The target is the minor capsid protein: MQWKPIIVTVKQDSGEEDALGNPIYSKVDIDTFNGRFTEYNQTDFAMLGYDTYSDSRKLLIPNFNRELYDNVVSFTVEGKVYNVDMYKDLTKYGLFYITRYRK

The starting binder is a nanobody, numbered sequentially along its chain: QVQLAETGGGLVQPGGARTLSCAASESIFKRHYMGWYRQAPGKPRELVAEITLVGLPRYGDSLKGRFTISRDNAANTVNLQMNNLAPEDTALYYCNAFRAEDDGDDEYWGQGTQVTVSS

Modelled complex:
Amino acid sequence: MQWKPIIVTVKQDSGEEDALGNPIYSKVDIDTFNGRFTEYNQTDFAMLGYDTYSDSRKLLIPNFNRELYDNVVSFTVEGKVYNVDMYKDLTKYGLFYITRYRK
Amino acid sequence: QVQLAETGGGLVQPGGARTLSCAASESIFKRHYMGWYRQAPGKPRELVAEITLVGLPRYGDSLKGRFTISRDNAANTVNLQMNNLAPEDTALYYCNAFRAEDDGDDEYWGQGTQVTVSS
């Protein structure tokens, strides 16, 4: 498996609202990480399921910043945007279960 | 058509409990993070809880241990169980649905349900 550049998008509340009272969020892209994909094993499929209209993967990121886990909104890899379903902090690695929805 | 509909608000005594529920269409519910935000008069809207498609919850910092978010996949609802309520929990509570996509975000807000905690 090849290491790929990962854009980590985190969402922060700006503290401001639009004219309708909805929060205005700021998003910050962090492009200093690399990661690699790996396939779901049989246990992962049993636990998380499979959807023919989605692309679900595991993403392993070395030295992921622990203060970012609660704020991650998405990962972008080669122009494709993945939502975070679940994560595990493995000390030396962040392991993320991610899904991209296809139109 | 209504995309997110909150229920369960009302008056409650201090120390009491209440469950909020948010109904979503199947297309929103099965493909979005679901969550709850609240806004008290004169304060900014803040995260209460959110939950991923597989049931991983996240909570706002000030709400530890008193609130629980869950998904009911059979009913297409997300629920917020609130325990040991205090006057500081008085707010308009909003349901939220969120998904990141290649060309932008897909996000929906409910109209809100009022929870009022008073003796």

All structures here, and every rise or fall in binding, are computed predictions that no measurement has confirmed.

The first mutant is V54Y, in the binder's CDR2, where valine rests against target D85. What does a much larger, aromatic side chain do here?

Result: The change is computed to be favorable, and V54Y becomes the baseline. Tyrosine keeps the D85 contact, packs against target L48 and hydrogen-bonds to its backbone, so the extra reach probably helps. Elsewhere, binder R31 gains a salt bridge with target D51, while binder R58 loses its bond to target V72 and sits near the like-charged target K11.

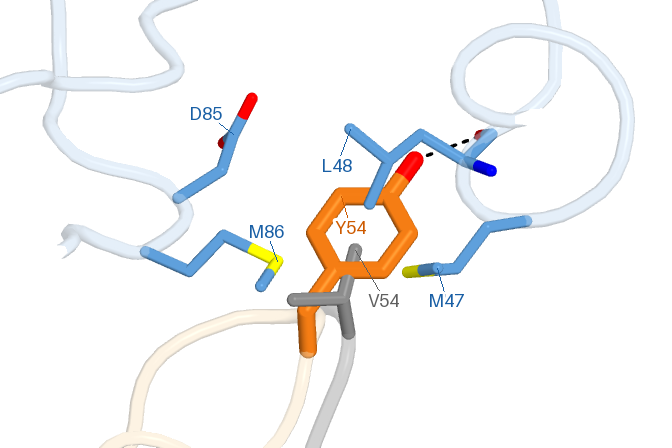
V54Y beside target M47, L48, D85 and M86, with the old side chain gray, the new one orange and target residues blue. Here and below, any dashes link polar atoms that lie close in one sampled model; a bond that most other predictions lack is treated as absent in the text.

In CDR3, binder A100 uses its backbone to hydrogen-bond with target N83. How does A100S, which adds only a hydroxyl, fare?

Result: It is a large predicted loss, and the mutant cannot be placed reliably on the target. Serine can make the same backbone bond, so the contacts offer no explanation.

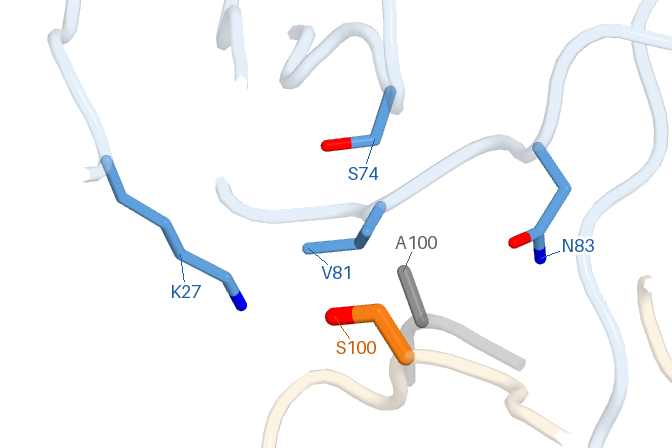
A100S overlaid on the baseline pose, with target K27, S74, V81 and N83.

In CDR2, binder T52 bonds to the backbone of target D85, L53 grazes target Y101, and L56 lies against target Y87. In CDR3, D102 bonds to the backbone of target V81 and forms a salt bridge with target R100. What happens when T52S, L53I, L56Y and D102Y are made together?

Result: Computed binding goes down sharply, leaving no trustworthy model of the complex. D102Y removes a charge partner for target R100 and L56Y adds bulk, but no single change can be blamed.

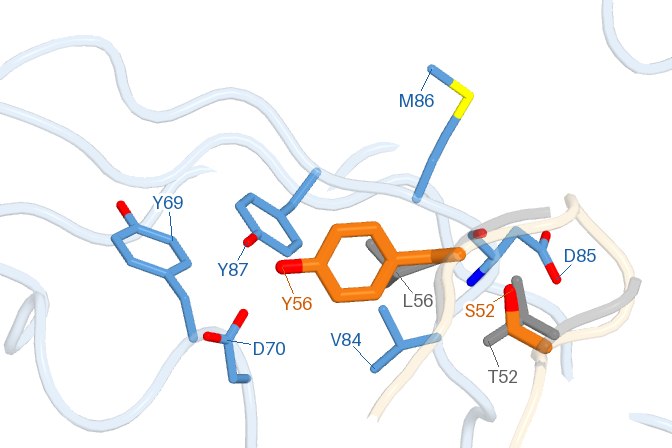
L56Y and T52S overlaid on the baseline pose, with target Y69, D70 and V84 through Y87.

Binder E101, in CDR3, forms a salt bridge with target K103. What follows from E101I, which puts a branched hydrophobic group in place of the acid?

Result: The change is computed to be unfavorable. Isoleucine only brushes target V81 and Y101. The salt bridge is gone, though that need not be the cause, since a side chain that branches so near the backbone may itself suit this loop poorly.

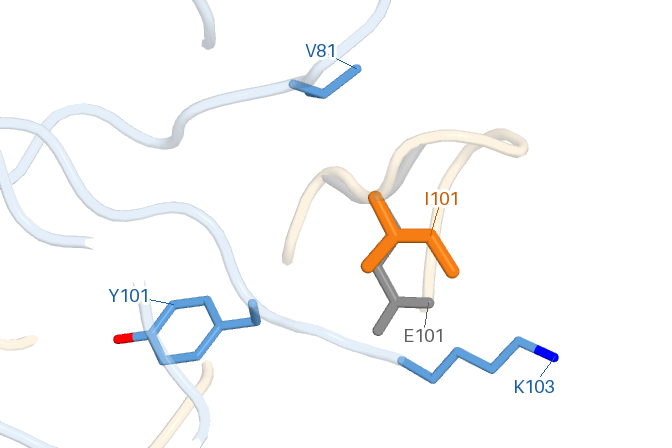
E101I with target V81, Y101 and K103.

Binder L53 makes only glancing contact with target Y101. How does L53D, which puts a negative charge at this CDR2 position, compare with the baseline?

Result: A large loss is predicted, with no dependable binding arrangement. Leucine's faint contact hardly accounts for this. An acid may be unwelcome near target D85, or leucine may help to shape the loop.

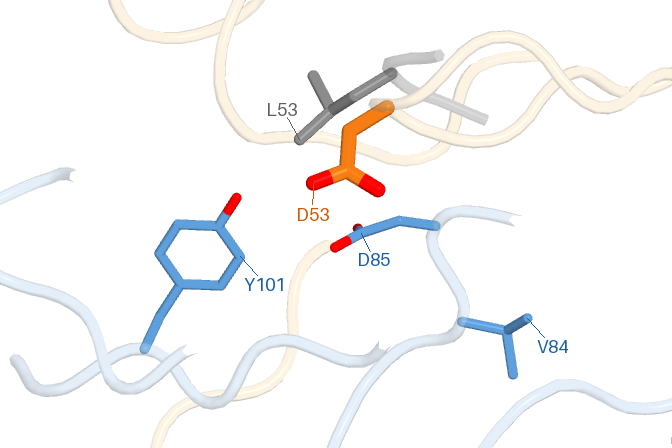
L53D overlaid on the baseline pose, with target V84, D85 and Y101.

Binder R58, in CDR2, bonded to the backbone of target D70 in the starting design, and in the baseline its positive charge lies close to target K11. What does the short, neutral serine of R58S bring?

Result: This is computed to be strongly unfavorable, and the model finds no convincing placement. Arginine's long reach toward the region around target D70 may be worth more than any repulsion from K11 costs.

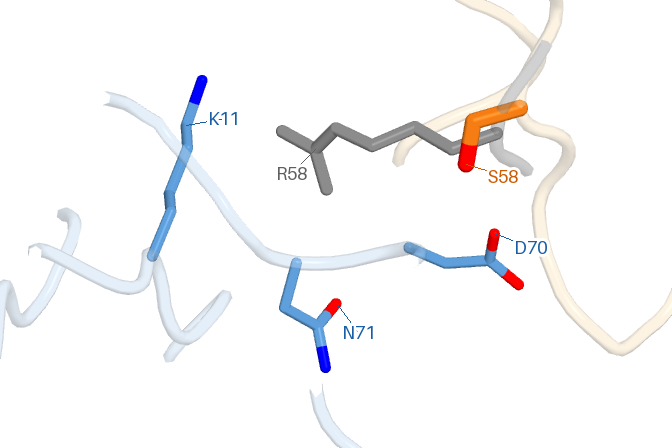
R58S with target K11, D70 and N71.

Binder Y54 touches target L48 and D85 and bonds to the L48 backbone. How does the smaller ring of Y54H compare?

Result: Computed binding is essentially unchanged, and the baseline keeps tyrosine. Histidine makes the same contacts, which suggests that either ring, each able to donate a hydrogen bond, fits this site. New framework contacts, binder Q39 with target E17 and binder W109 with target P23, bring no net benefit.

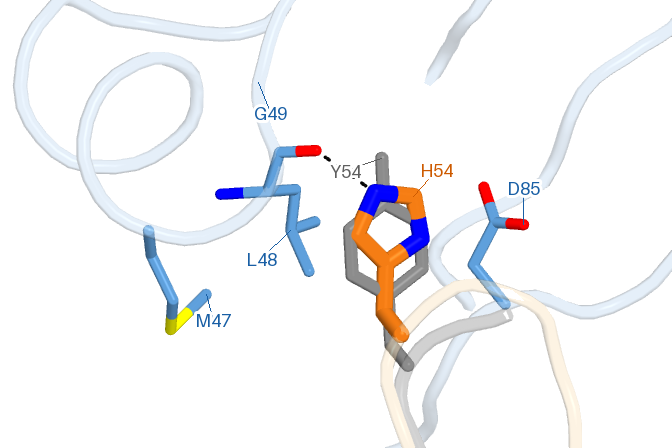
Y54H with target M47, L48, G49 and D85.

In CDR1, binder R31 forms a salt bridge with target D51 and leans on target Y53 and Y101. What is the effect of shortening and neutralizing it with R31N?

Result: The change is computed to be neutral and is not kept. Asparagine retains only the Y101 contact. The salt bridge apparently adds little, as is common when water competes well for both charges.

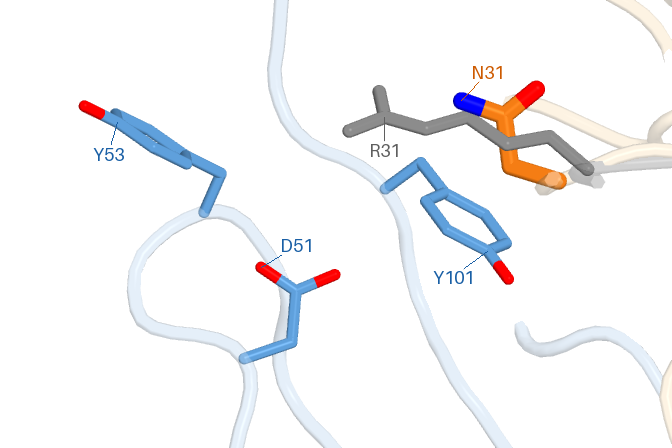
R31N with target D51, Y53 and Y101.

Binder R99, in CDR3, lies against the ring of target Y101. Where does R99Q, polar but uncharged, leave the design?

Result: The mutant shows a predicted loss. Glutamine still meets Y101, and binder Y33 and L53 gain packing on target V84 and Y101, respectively. Binder R31 loses its salt bridge, but that seemed dispensable in R31N. The contacts leave the cause unclear, although a polar amide may cover the ring less well.

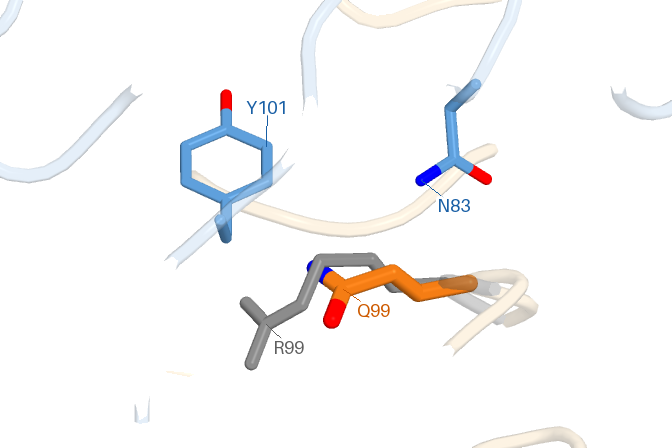
R99Q with target N83 and Y101.

Binder D105, in CDR3, forms a salt bridge with target K27. What comes of D105W, which trades the charge for a broad aromatic surface?

Result: Computed binding goes up, and D105W joins the baseline. Tryptophan packs against target K11, K27 and V73 and bonds to the backbone of target Y25. Lysines have long hydrocarbon stems, and covering these along with the valine probably outweighs the lost charge pair. Target K11 now pairs with binder E107 and no longer crowds binder R58, which regains its bond to target V72. Binder R45 also bonds to target N22.

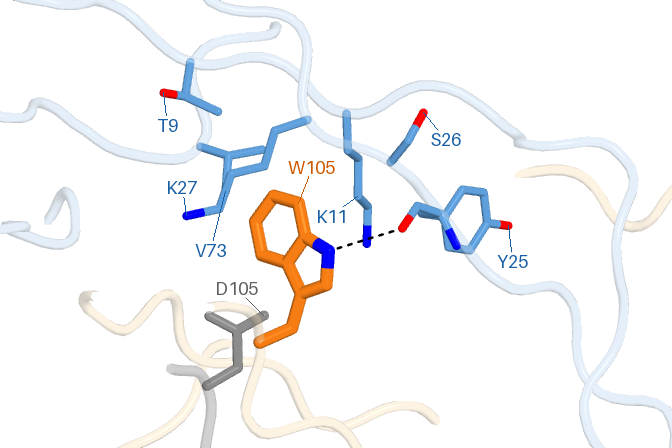
D105W with target T9, K11, Y25, S26, K27 and V73.

Binder P57, in CDR2, has no lasting contact with the target. What does P57I do at such a position?

Result: It gives a predicted gain and is carried forward. Isoleucine makes no steady contact either, but its neighbor, binder L56, now packs against target D85. The effect is probably indirect, with the removal of proline's backbone constraint letting the loop settle differently.

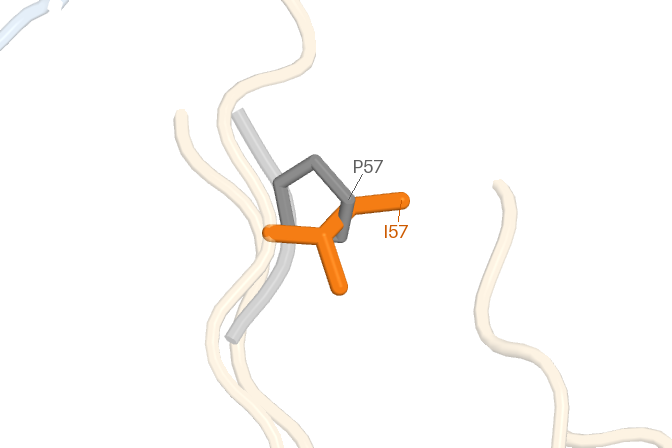
P57I, with no target residue close enough to be drawn.

In this baseline, binder L53 has no consistent contact with the target. How does CDR2 respond to L53P?

Result: Computed binding goes down. Proline just grazes target Y101, which does not explain the drop. It restricts the backbone and cannot donate a backbone hydrogen bond, so, as with L53D, the loop's shape may be what suffers.

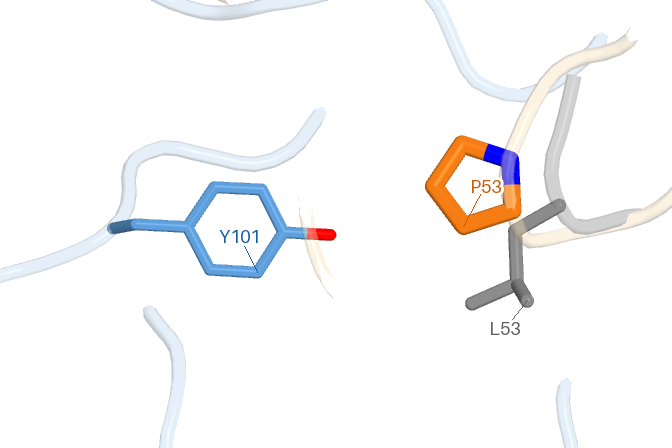
L53P with target Y101.

Binder Y33, in CDR1, packs against target V73 and N83 and bonds to the backbones of target V73 and V84. What happens with the flexible, charged side chain of Y33K?

Result: The change is computed to be unfavorable. Lysine keeps only the V84 bond. CDR2 picks up some packing, but binder T52 and R45 lose their bonds to the backbones of target D85 and G21, and binder R31 leaves target Y101. In this baseline, losing the ring seems to unsettle the wider interface.

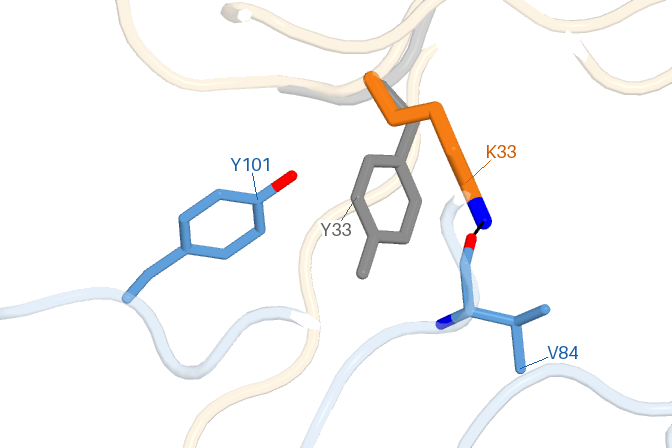
Y33K with target V84 and Y101, the old binder overlaid on the new pose.

Binder R99 still rests on target Y101. How does a purely hydrophobic replacement, R99L, perform?

Result: Neither a gain nor a loss is predicted, and arginine stays. Leucine keeps the Y101 contact, while binder Y54 loses its bond to target L48. Taken with R99Q, this suggests that nonpolar contact with the ring matters more than positive charge.

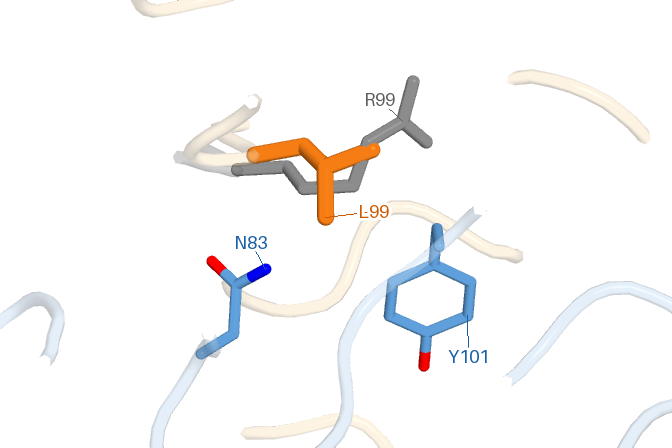
R99L with target N83 and Y101.

Binder F98, in CDR3, sits against target K11 and V73. What does the added hydroxyl of F98Y do?

Result: Computed binding goes down steeply. Tyrosine keeps V73 but loses K11, binder W105 loses packing on target K11 and Y25, and binder L56 slips off target D85. The hydroxyl probably lacks room or a partner here and disturbs the patch shared with the tryptophan.

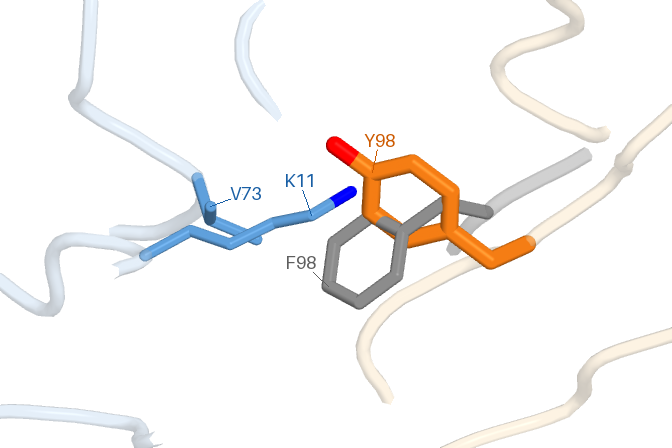
F98Y with target K11 and V73.

Binder E101 packs against target K103 and forms a salt bridge with it. What is the effect of E101Q, which keeps the shape and removes the charge?

Result: Computed binding holds about level, so the baseline is unchanged. Glutamine only skims target V81 and K103, and binder L56 loses its contact with target D85. The salt bridge appears dispensable, which points to side-chain shape as the likelier problem in E101I.

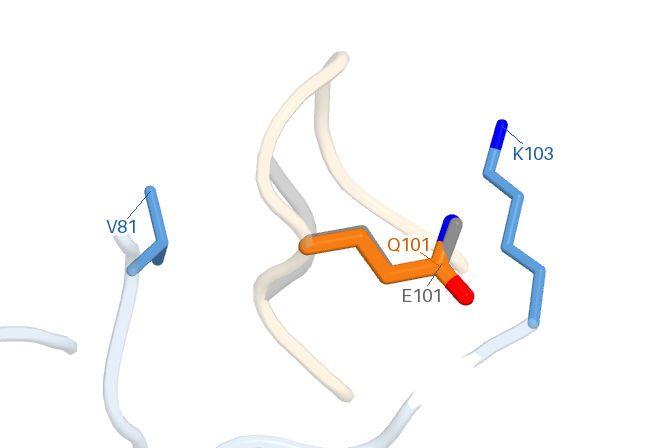
E101Q with target V81 and K103.

In the baseline, binder Y33 contacts target V73, N83 and V84, and the backbone of binder A100 bonds to target N83. Binder E101 and E107, both in CDR3, pair with target K103 and K11, respectively. How does the combination of Y33K, A100S, E101L and E107Q fare?

Result: Together they give a predicted gain, and all are kept. Binder K33 has no steady contact, S100 preserves the backbone bond to target N83, L101 packs against target Y101, and Q107 brushes target K11 and Y25. Binder R58 trades its bond with target V72 for one with target N71. Leucine's packing may contribute, but no change can be credited alone. Y33K and A100S were each unfavorable singly, so their effects seem to depend on the surrounding sequence.

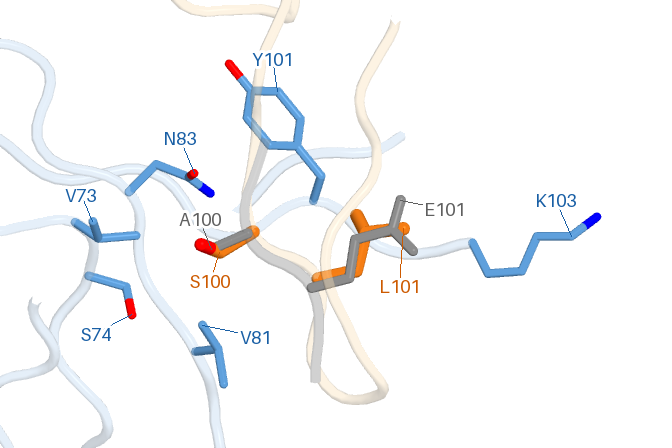
A100S and E101L with target V73, S74, V81, N83, Y101 and K103.

This mutant is the best overall. It carries Y33K, V54Y, P57I, A100S, E101L, D105W and E107Q, with a confidently modelled interface and a large predicted gain over the start.

Its sequence is: QVQLAETGGGLVQPGGARTLSCAASESIFKRHKMGWYRQAPGKPRELVAEITLYGLIRYGDSLKGRFTISRDNAANTVNLQMNNLAPEDTALYYCNAFRSLDDGWDQYWGQGTQVTVSS

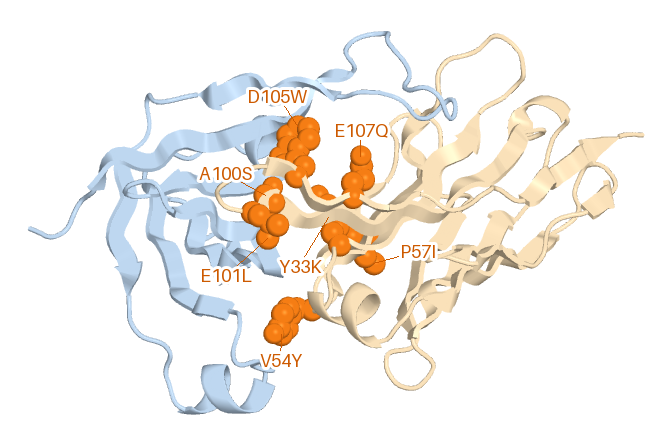
The whole final complex, with the target pale blue, the binder pale orange and side chains that differ from the start as orange spheres.

The predictions favor a binder that covers the target's nonpolar surfaces. The patch around target K11, K27 and V73 suits tryptophan at binder 105 beside phenylalanine at 98. Target L48 and D85 suit a hydrogen-bonding ring at binder 54, either tyrosine or histidine. Target Y101 accepts arginine or leucine at binder 99, and meets leucine at binder 101 in the best design. In CDR2, the models favor arginine at 58, reaching target D70 and N71, along with leucine at 53 and isoleucine at 57.

Hydrogen bonds involving backbone atoms also persist: binder T52 to target D85, binder 100 to target N83, and binder D102 to target V81. D102 also pairs with target R100, though its own contribution is never isolated. The salt bridges to target D51, K27 and K103 appear replaceable.

The predictions argue against tyrosine at binder 98, serine at 58, aspartate or proline at 53, glutamine at 99 and isoleucine at 101. Lysine at 33 and serine at 100 are favored only as part of the full combination with E101L and E107Q.